The target is a DUF4268 domain-containing protein from Flavobacteriales.

Target sequence: MWLEEFKDWIIVNYPILKEDIRQSPREIAKQSIVIDFENDFEIKRFTVWDDFSCVYESIIIETEKINVLKRQEFKSIEELKVIFDYFYNN

Starting antibody Fv, numbered sequentially along each chain: VH: QVQLQETGGGLVQPGGSMKISCVTSGFDPGDDYTSWVRQSPGKGLEWVAEIRLIGGRPTTYYAPSVKGRFTVSRDDSQNMVYLQMNNLRAEDTGIYYCAQYVGELIIGAYWGQGTTVTVSS VL: DIVLTQTPLTLPVSPGQRATISCRASQSLTSNGENLLNWYQQKPGQPPKLLVHAASNLASGVPARFSGSGSGTDFTLTIHPVEPEDFATYYCQQTRQYPFTFGGGTKLEIK

Co-folded model of the target and the binder:
């Protein structure tokens, strides 16, 4: 399952996030993964579903303004990795 | 299947306290944002408070009208979210909904049926 | 706090016609190219139901006769054609910043 493949890719490439990955119960038809992380300035969340969609969001800690809330569709796990890399590093 | 149910509303005198509850079930990990929204004939819909998890830690936000008087909390072992309301005022009267605001493309926000809080002498 | 102003307060229309509901924000709701404005429908005795998120994205199961548009501070919900089940109150909500304030509502009434 490519969603599990993405989770494994996160663990290998972003090991600091290993304990911050949450996954939907297997009995739920629409599967998802949520990764929460933060830096000194923002609280961030990346959510991906098995329907080839993701949402990423961030909140500026100091002002409580929503900095990013964006929905994006993708066609492959490689495209998903690029989206995550960009969001994580920016 | 996602289900939300509010309980605990009723009549309370000004200055009193009340705790209302929201039973939550069937949520994805990304659906862990629980908000309280209230509604009154004179004010319409008003966002009141929110609780979310960040790395498993609860984080809360409040509307200025309730900050310092209301406390939102959660008990994940029982799938419950609570709103502790202290120093209640007449303007706090309304129907209180718990809701999930999620970015899921296929399923919109989920709302309970509401519980009525009446603050009156 | 961001103030949302809805117009009109009451909108009489006949079934089959176009209804246009406006929401104006006291400051821009745009963040990184997304317009953080939701629309809800509420019928008497029921909780609100999400129709549109991020200004223009229809929620799951919402008929295509509903559409959202706009950017920055000015937003529109359009219903075309209006069906009998669409007579309800409509609210906008911003999610640009806490607190996530609502508009005052627009009641869509049968003409």
């Amino acid at each position: 399952m490519w969603l599990e493949e993405f989770k494994d890719w996160i663990i290998v490439n972003y090991p600091i996030l290993k304990e911050d990955i949450r996954q939907s119960p297997r009995e739920i038809a629409k599967q998802s993964i949520v990764i929460d992380f933060e830096n000194d300035f923002e609280i961030k969340r990346f959510t991906v579903w098995d329907d080839f969609s993701c949402v990423y969001e961030s909140i500026i800690i100091e002002t409580e303004k929503i900095n990013v809330l964006k929905r994006q569709e993708f066609k492959s796990i490689e495209e998903l990795k690029v989206i995550f890399d960009y969001f994580y590093n920016n | 299947q996602v289900q939300l149910q509010e309980t605990g509303g009723g009549l309370v005198q000004p200055g009193g306290s009340m705790k209302i509850s929201c039973v939550t079930s069937g949520f994805d990990p990304g659906d862990d944002y629980t908000s309280w929204v209230r509604q009154s004939p004179g004010k319409g819909l008003e966002w009141v408070a929110e609780i979310r998890l960040i790395g498993g830690r609860p984080t809360t936000y409040y509307a200025p009208s309730v900050k310092g008087r209301f406390t939102v909390s959660r008990d994940d072992s029982q799938n419950m979210v609570y709103l502790q309301m202290n120093n209640l005022r007449a303007e706090d009267t309304g129907i209180y909904y718990c809701a999930q605001y999620v970015g899921e493309l296929i399923i919109g926000a989920y709302w309970g049926q509401g519980t009525t809080v009446t603050v009156s002498s | 706090d961001i103030v949302l102003t809805q117009t009109p307060l009451t909108l009489p229309v006949s079934p089959g016609q176009r209804a246009t509901i406006s929401c104006r924000a006291s400051q821009s709701l745009t963040s990184n190219g997304e317009n953080l404005l939701n629309w809800y429908q509420q019928k008497p005795g029921q909780p609100p139901k999400l129709l549109v998120h991020a200004a223009s994205n229809l929620a799951s199961g919402v008929p295509a006769r509903f559409s959202g548009s706009g950017s920055g501070t000015d937003f529109t919900l359009t219903i075309h054609p209006v069906e009998p089940e669409d007579f309800a109150t409509y609210y906008c909500q911003q999610t640009r910043q806490y607190p996530f304030t609502f508009g005052g509502g627009t009641k869509l009434e049968i003409k």

All structures and effects described here come from computed predictions of the interface, not from measurement.

## Step 1: Light 31 and 34

Two replacements in light CDR1, S to F at position 31 and E to V at position 34, give a large predicted loss against the starting design. In that parent, light S31 hydrogen-bonds to the backbone of target I66 and N67, and light E34 rests against target K70. The variant has no reliable pose. Removing a hydroxyl from the backbone's edge and an acid from beside a lysine could both be costly, and the pair is discarded.

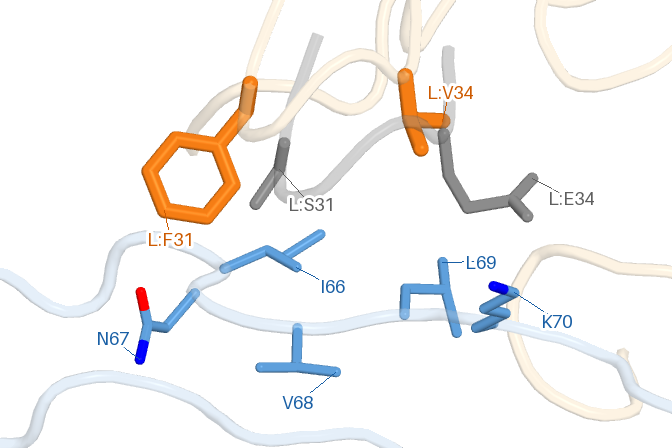
Light S to F at position 31 and E to V at position 34 near target I66 to K70, with old side chains gray, new ones orange and target residues blue. In every panel, a dashed line is a polar contact in that particular model; the text counts only contacts that most of the models share.

## Step 2: Light 31 and 95

Changing light S to D at position 31, together with light T to I at position 95 in CDR3, is predicted to weaken binding. Light T95 only grazes target I66 and L69, and the model cannot place the variant with confidence. Aspartate cannot donate a hydrogen bond to a backbone carbonyl as serine can, which may matter, although either replacement could be responsible. The parent stays.

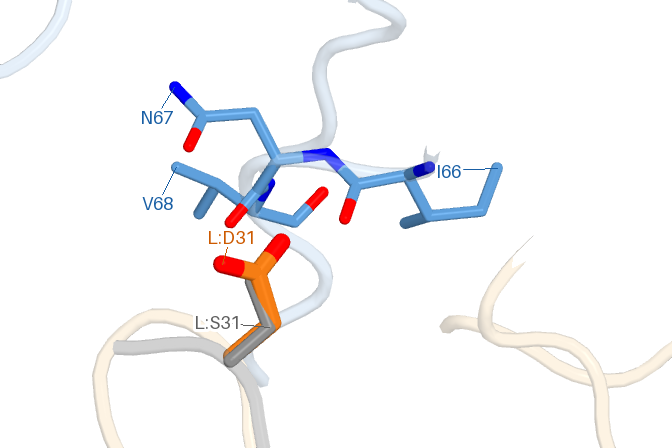
Light S to D at position 31 near target I66, N67 and V68, with the variant laid onto the parent's pose.

## Step 3: Heavy 55 and light 32

With heavy G to F at position 55 and light N to L at position 32, the design is expected to be a stronger binder, and it becomes the parent. Heavy G55, in CDR2, hardly reaches target D20 and D36. The new ring lies against target D20, D36, F37 and E38, and the residue's backbone hydrogen-bonds to D36. Even acidic residues offer carbon surfaces for a ring to cover.

Light L32 trades a hydrogen bond to the target N67 backbone for nonpolar contact with V68. The predicted gain comes despite the loss of heavy Y33 packing on target R45 and E57, and of the salt bridge from heavy R57 to target E38.

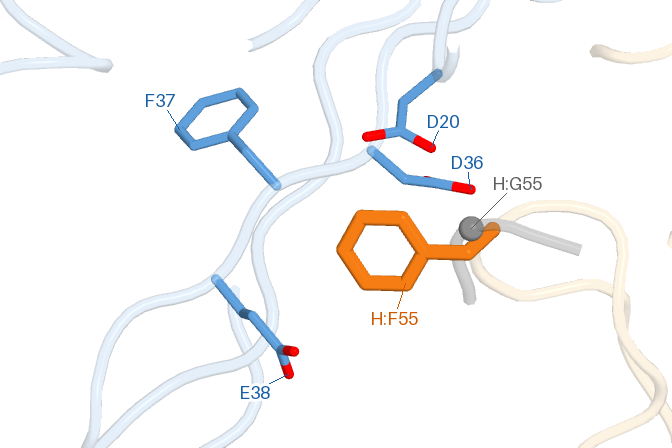
Heavy G to F at position 55 beside target D20, D36, F37 and E38.

## Step 4: Heavy 55

Reverting heavy F to G at position 55 is expected to reduce affinity. The backbone hydrogen bond to target D36 survives, and the heavy Y33 packing and heavy R57 salt bridge return, but the ring's contacts are gone. Because light L32 is unchanged, this step isolates the phenylalanine and suggests that its packing is worth more than the contacts it displaces. Heavy F55 is kept.

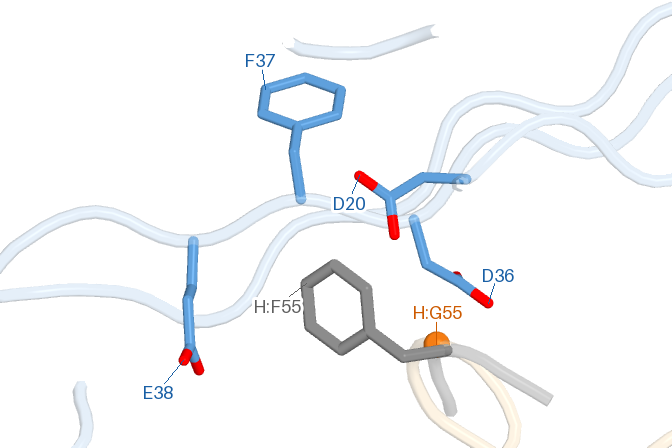
Heavy F to G at position 55 beside target D20, D36, F37 and E38.

## Step 5: Heavy 29, 52 and 103, and light 36

This step combines heavy P to I at position 29, R to A at position 52 and G to Y at position 103 with light L to Y at position 36. The set is predicted to be strongly deleterious and is dropped. In the parent, heavy P29 sits on target Q23, S24 and V34, while heavy R52 pairs with target E57 close to the like charge of R45. Heavy G103 skims target W49 and V55, and light L36 meets target L69. With no dependable pose for the variant, the damage cannot be traced to one site.

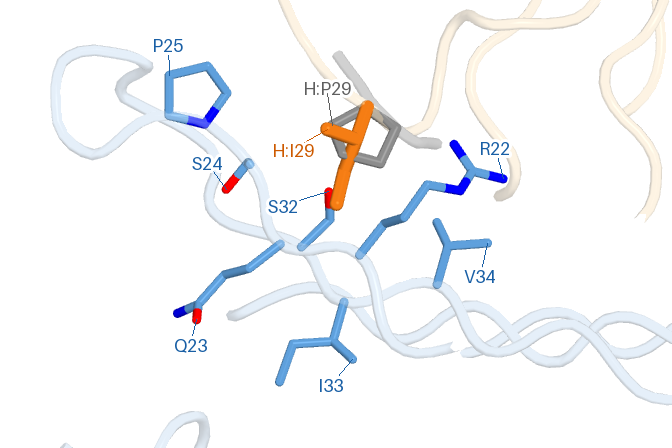
Heavy P to I at position 29 near target R22, Q23, S24 and V34.

## Step 6: Heavy 55 and light 31

Heavy F to L at position 55, paired with light S to N at position 31, is predicted to weaken binding sharply. The replacements alter both the ring covering target D20 and D36 to E38 and the serine bonded to the target N67 backbone. No trustworthy pose emerges to separate their effects, and neither is carried forward.

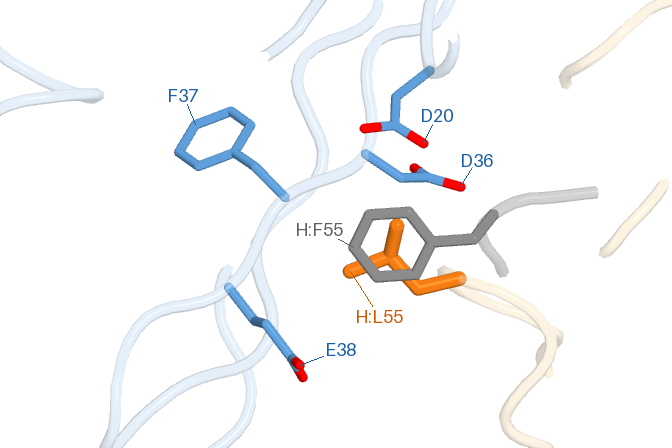
Heavy F to L at position 55 near target D20, D36, F37 and E38.

## Step 7: Heavy 103 and light 36

A replacement of heavy G to R at position 103, along with light L to I at position 36, is expected to enhance affinity. Where glycine offered little, the CDR3 arginine lies against target W49, forms a salt bridge with D51 and hydrogen-bonds to S53, although it also approaches the positive target K30 and R71. Light I36 preserves the contact with target L69, while heavy I54 loses its hold on target I43. The arginine's added contacts are a plausible cause, but it is not tested alone. Both replacements enter the parent.

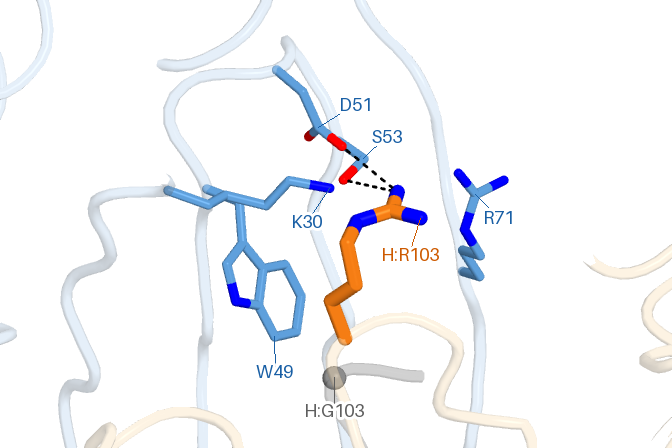
Heavy G to R at position 103 among target K30, W49, D51, S53 and R71.

## Step 8: Heavy 55

On its own, heavy F to L at position 55 yields a predicted loss. Leucine still touches target D36, F37 and E38, but lacks the contact with D20 and the backbone hydrogen bond to D36. Heavy R103 also lets go of target D51 and S53, and new contacts from heavy I54 and E104 evidently do not compensate. Since glycine falls short too, the site seems to prefer the reach and flat face of phenylalanine, which stays.

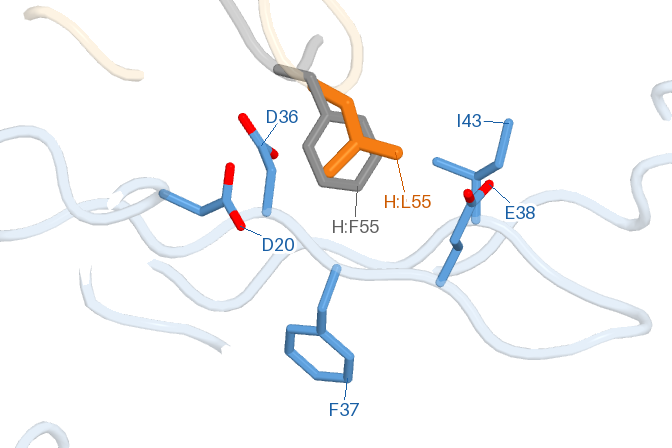
Heavy F to L at position 55 beside target D20, D36, F37, E38 and I43.

## Step 9: Light 34

Shortening light E to D at position 34 is predicted to strengthen binding. Glutamate in the parent already lies against target K70 and forms a salt bridge with it. Aspartate keeps both interactions and adds a hydrogen bond to the target R71 backbone. Having one methylene fewer apparently places the carboxylate where it can serve the lysine and the strand at once. This variant is the new parent.

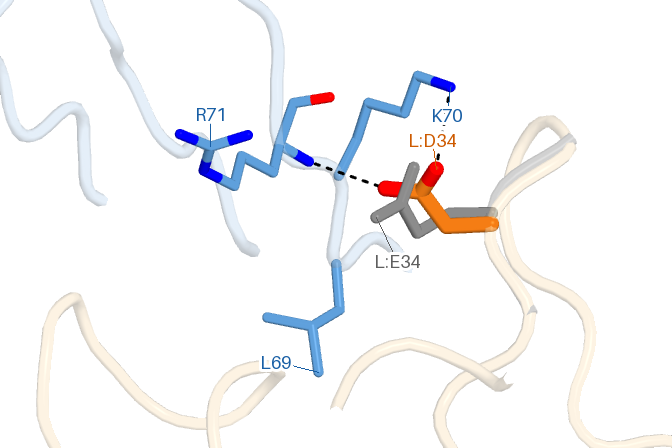
Light E to D at position 34 beside target L69, K70 and R71.

## Step 10: Heavy 52 and light 32

Together, heavy R to L at position 52 and light L to M at position 32 are predicted to be neutral. Heavy L52 removes the charge near target R45 but also gives up the salt bridge to E57, which now pairs with heavy R103 as that arginine leaves target D51. Light M32 retains the packing and backbone hydrogen bond at target K70 and extends to Y56 and V68. These changes may cancel out, and the parent is retained.

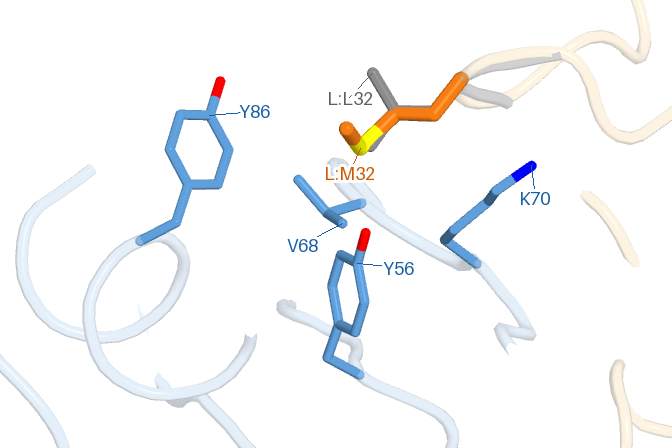
Light L to M at position 32 near target Y56, V68 and K70.

## Step 11: Heavy 106

For heavy I to L at position 106, in CDR3, expected affinity is essentially unchanged. Isoleucine contacts target L69 and R71, whereas leucine contacts V55 and L69. The two isomers seem to cover neighboring parts of one largely nonpolar patch about equally well. The replacement is not adopted in this step.

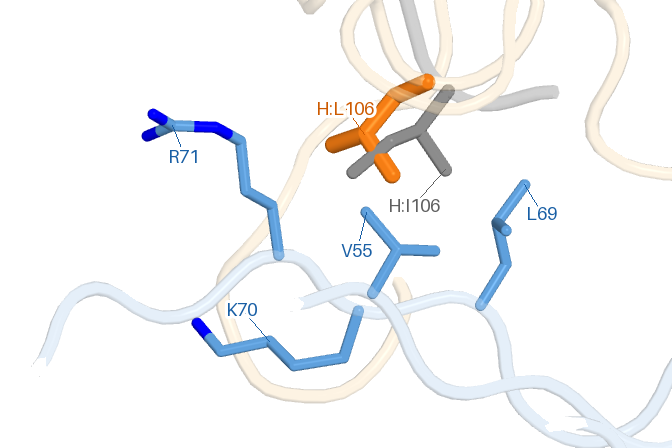
Heavy I to L at position 106 near target V55, L69, K70 and R71.

## Step 12: Heavy 103, 104 and 106, and light 100

Heavy R to P at position 103, E to S at position 104 and I to L at position 106, combined with light F to Y at position 100, are predicted to be beneficial. All four pass into the parent.

Heavy P103 stays on target W49, shedding both the salt bridge to D51 and the unfavorable proximity to K30 and R71. Heavy S104 joins it on W49, whereas the glutamate touched V55. Heavy L106 now spans target V55, L69, K70 and R71, while heavy L105 leaves L69. Light Y100 has no consistent target contact, although phenylalanine met I66. A compact, uncharged loop may fit this surface better. Leucine at heavy 106 was predicted to be neutral alone, so the result probably depends on its companions.

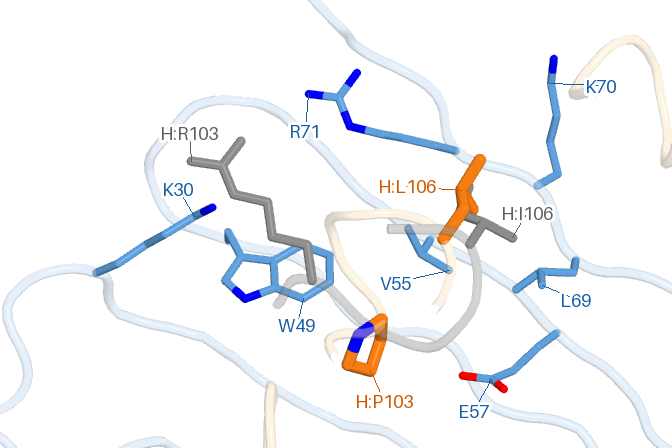
Heavy R to P at position 103 and I to L at position 106 near target K30, W49, V55, L69, K70 and R71.

## Step 13: Light 31

A single replacement, light S to N at position 31, is expected to reduce affinity greatly. The parent's serine touches target L69 and hydrogen-bonds to its backbone. Asparagine does the same and also reaches N67 and V68, so its own contacts do not explain the result. Elsewhere, light R96 loses its bond to the target N67 backbone and heavy L106 slips off target V55 and K70. A larger residue may disturb the seating of neighboring loops, which would also fit the phenylalanine and aspartate variants. Serine is kept.

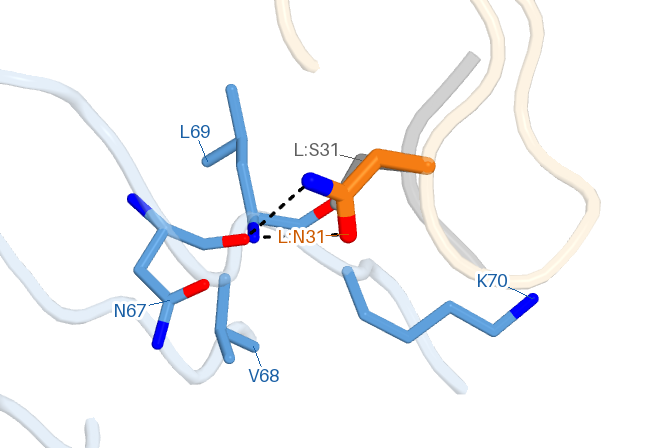
Light S to N at position 31 beside target N67, V68, L69 and K70.

## Step 14: Heavy 54 and light 96

The variant with heavy I to H at position 54 and light R to N at position 96 is expected to be a much weaker binder and is set aside. Histidine maintains the contact with target I43, albeit with a more polar surface. Light R96, in CDR3, hydrogen-bonds to the backbone of target I66 and N67, whereas asparagine only brushes I66. Heavy P29 also parts from target R22 and Q23. The missing backbone bonds are a likely contributor, but the histidine may share the cost.

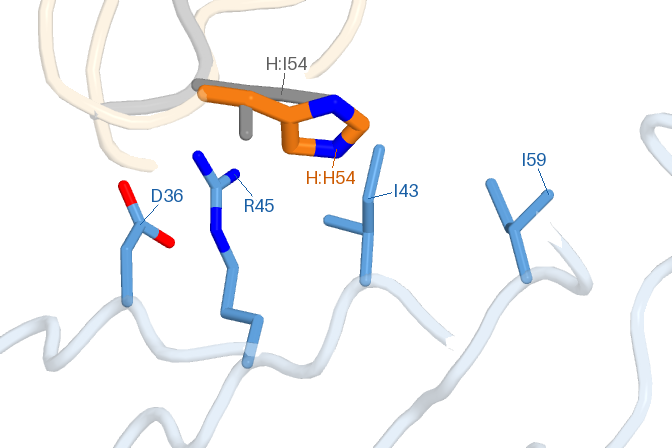
Heavy I to H at position 54 near target D36, I43, R45 and I59.

## Step 15: Heavy 31

No appreciable change in binding is predicted for heavy D to A at position 31. This CDR1 aspartate has no lasting contact with the target, and alanine makes only glancing ones with target R22, S32 and V34. Heavy P29 loses its packing on target R22 to S24, while heavy S104 gains a backbone hydrogen bond to target R71. The position appears peripheral, and the parent stands.

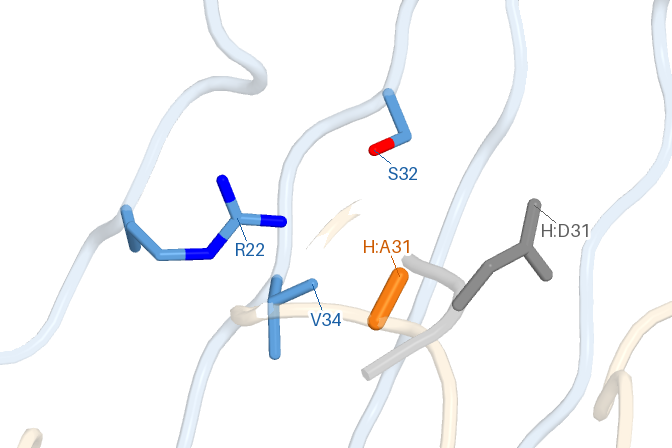
Heavy D to A at position 31 near target R22, S32 and V34.

## Step 16: Heavy 106 and light 96

From heavy L to K at position 106 and light R to Q at position 96 comes a large predicted loss, so neither is retained. Lysine abandons target V55, L69 and K70 and brings its positive charge up to R71. Light Q96 keeps a main-chain hydrogen bond with target I66 but lacks the bond to N67, and light D34 loses its bond to the target R71 backbone. Charge repulsion and a looser grip on the strand are both credible causes.

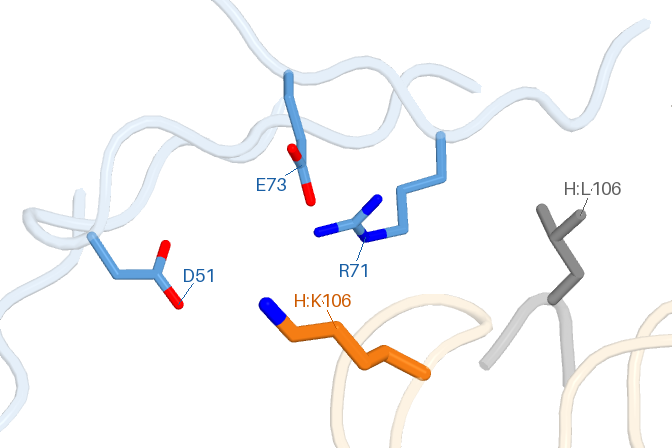
Heavy L to K at position 106 near target D51, R71 and E73, with the parent laid onto the new pose.

## Step 17: Light 98

Replacing light Y to L at position 98, in CDR3, is predicted to be neutral. Tyrosine rests on target I66, while leucine merely skirts E64, K65 and I66. New contacts from heavy D28 to target I28 and from heavy I107 to target L69 may offset the difference, or the ring may contribute little. The parent keeps its tyrosine.

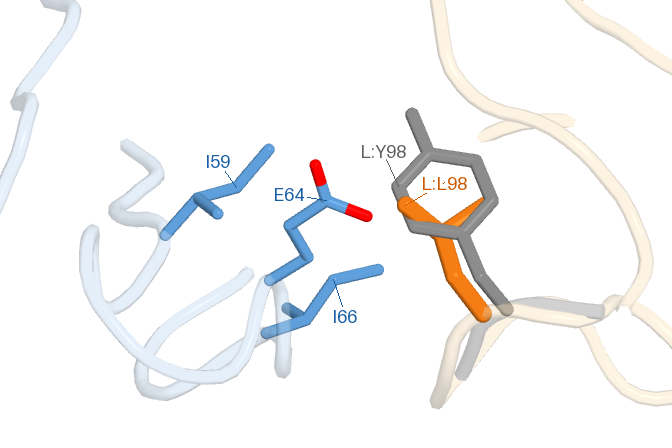
Light Y to L at position 98 near target I59, E64 and I66.

## Step 18: Heavy 30, 54 and 104, and light 32

Heavy G to S at position 30, I to M at position 54 and S to T at position 104, with light L to F at position 32, are predicted to weaken binding. Heavy S30 settles on target W49, heavy M54 reaches target D36 as well as I43, and light F32 adds target V68 to its contacts with K70. However, heavy T104 moves from target W49 to R71, and heavy L106 loses target V55, K70 and R71. The added bulk may displace heavy CDR3, though no single replacement can be blamed. The set is discarded.

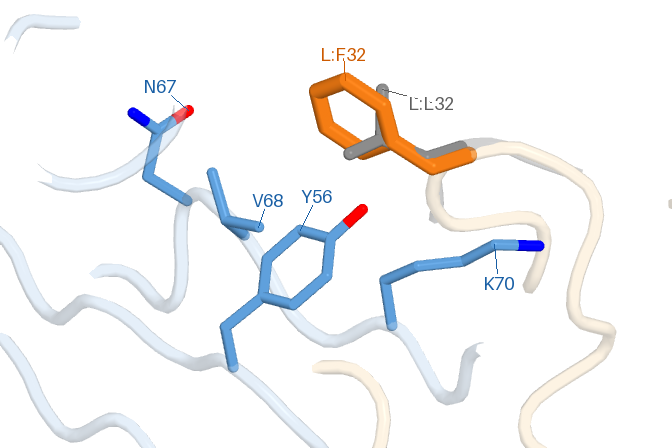
Light L to F at position 32 near target Y56, N67, V68 and K70.

## The resulting design

The best design overall is the parent from step 12. It has a confidently modelled interface and is expected to be a much stronger binder than the starting design. It carries heavy F55, P103, S104 and L106, and light L32, D34, I36 and Y100.

Final sequence: VH: QVQLQETGGGLVQPGGSMKISCVTSGFDPGDDYTSWVRQSPGKGLEWVAEIRLIFGRPTTYYAPSVKGRFTVSRDDSQNMVYLQMNNLRAEDTGIYYCAQYVPSLLIGAYWGQGTTVTVSS VL: DIVLTQTPLTLPVSPGQRATISCRASQSLTSLGDNILNWYQQKPGQPPKLLVHAASNLASGVPARFSGSGSGTDFTLTIHPVEPEDFATYYCQQTRQYPYTFGGGTKLEIK

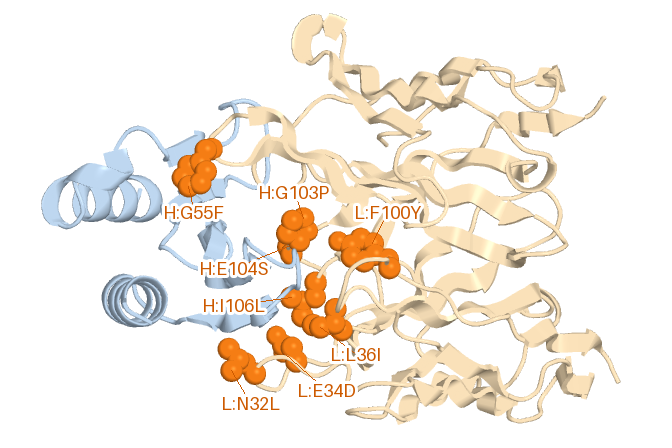
The final complex, with the target pale blue, the binder pale orange and side chains that differ from the start as orange spheres.

## What the target wants

The predictions favor a light chain that follows the backbone of target I66 to R71 closely. The best-supported choices are a small serine at light 31 and a short acid at light 34, which engages both target K70 and the R71 backbone. Arginine at light 96 adds backbone hydrogen bonds, although its replacements are tested only in combination.

On the heavy chain, the predictions favor phenylalanine at position 55, over target D20 and D36 to E38. They also favor, as a group, compact uncharged residues at 103 and 104 against target W49 and an aliphatic side chain at 106 across target V55 and L69. Heavy P29, D32, Y33 and R52 supply further contacts around target R22, R45 and E57, but their individual value is untested. Heavy 31 and light 98 each tolerate the replacement tried.

The computed results argue against enlarging light 31 or shrinking heavy 55 and, less directly, against shortening light 96 or placing a positive charge at heavy 106 beside target R71. Extra contacts at one residue are no assurance of a predicted gain when neighboring loops lose theirs.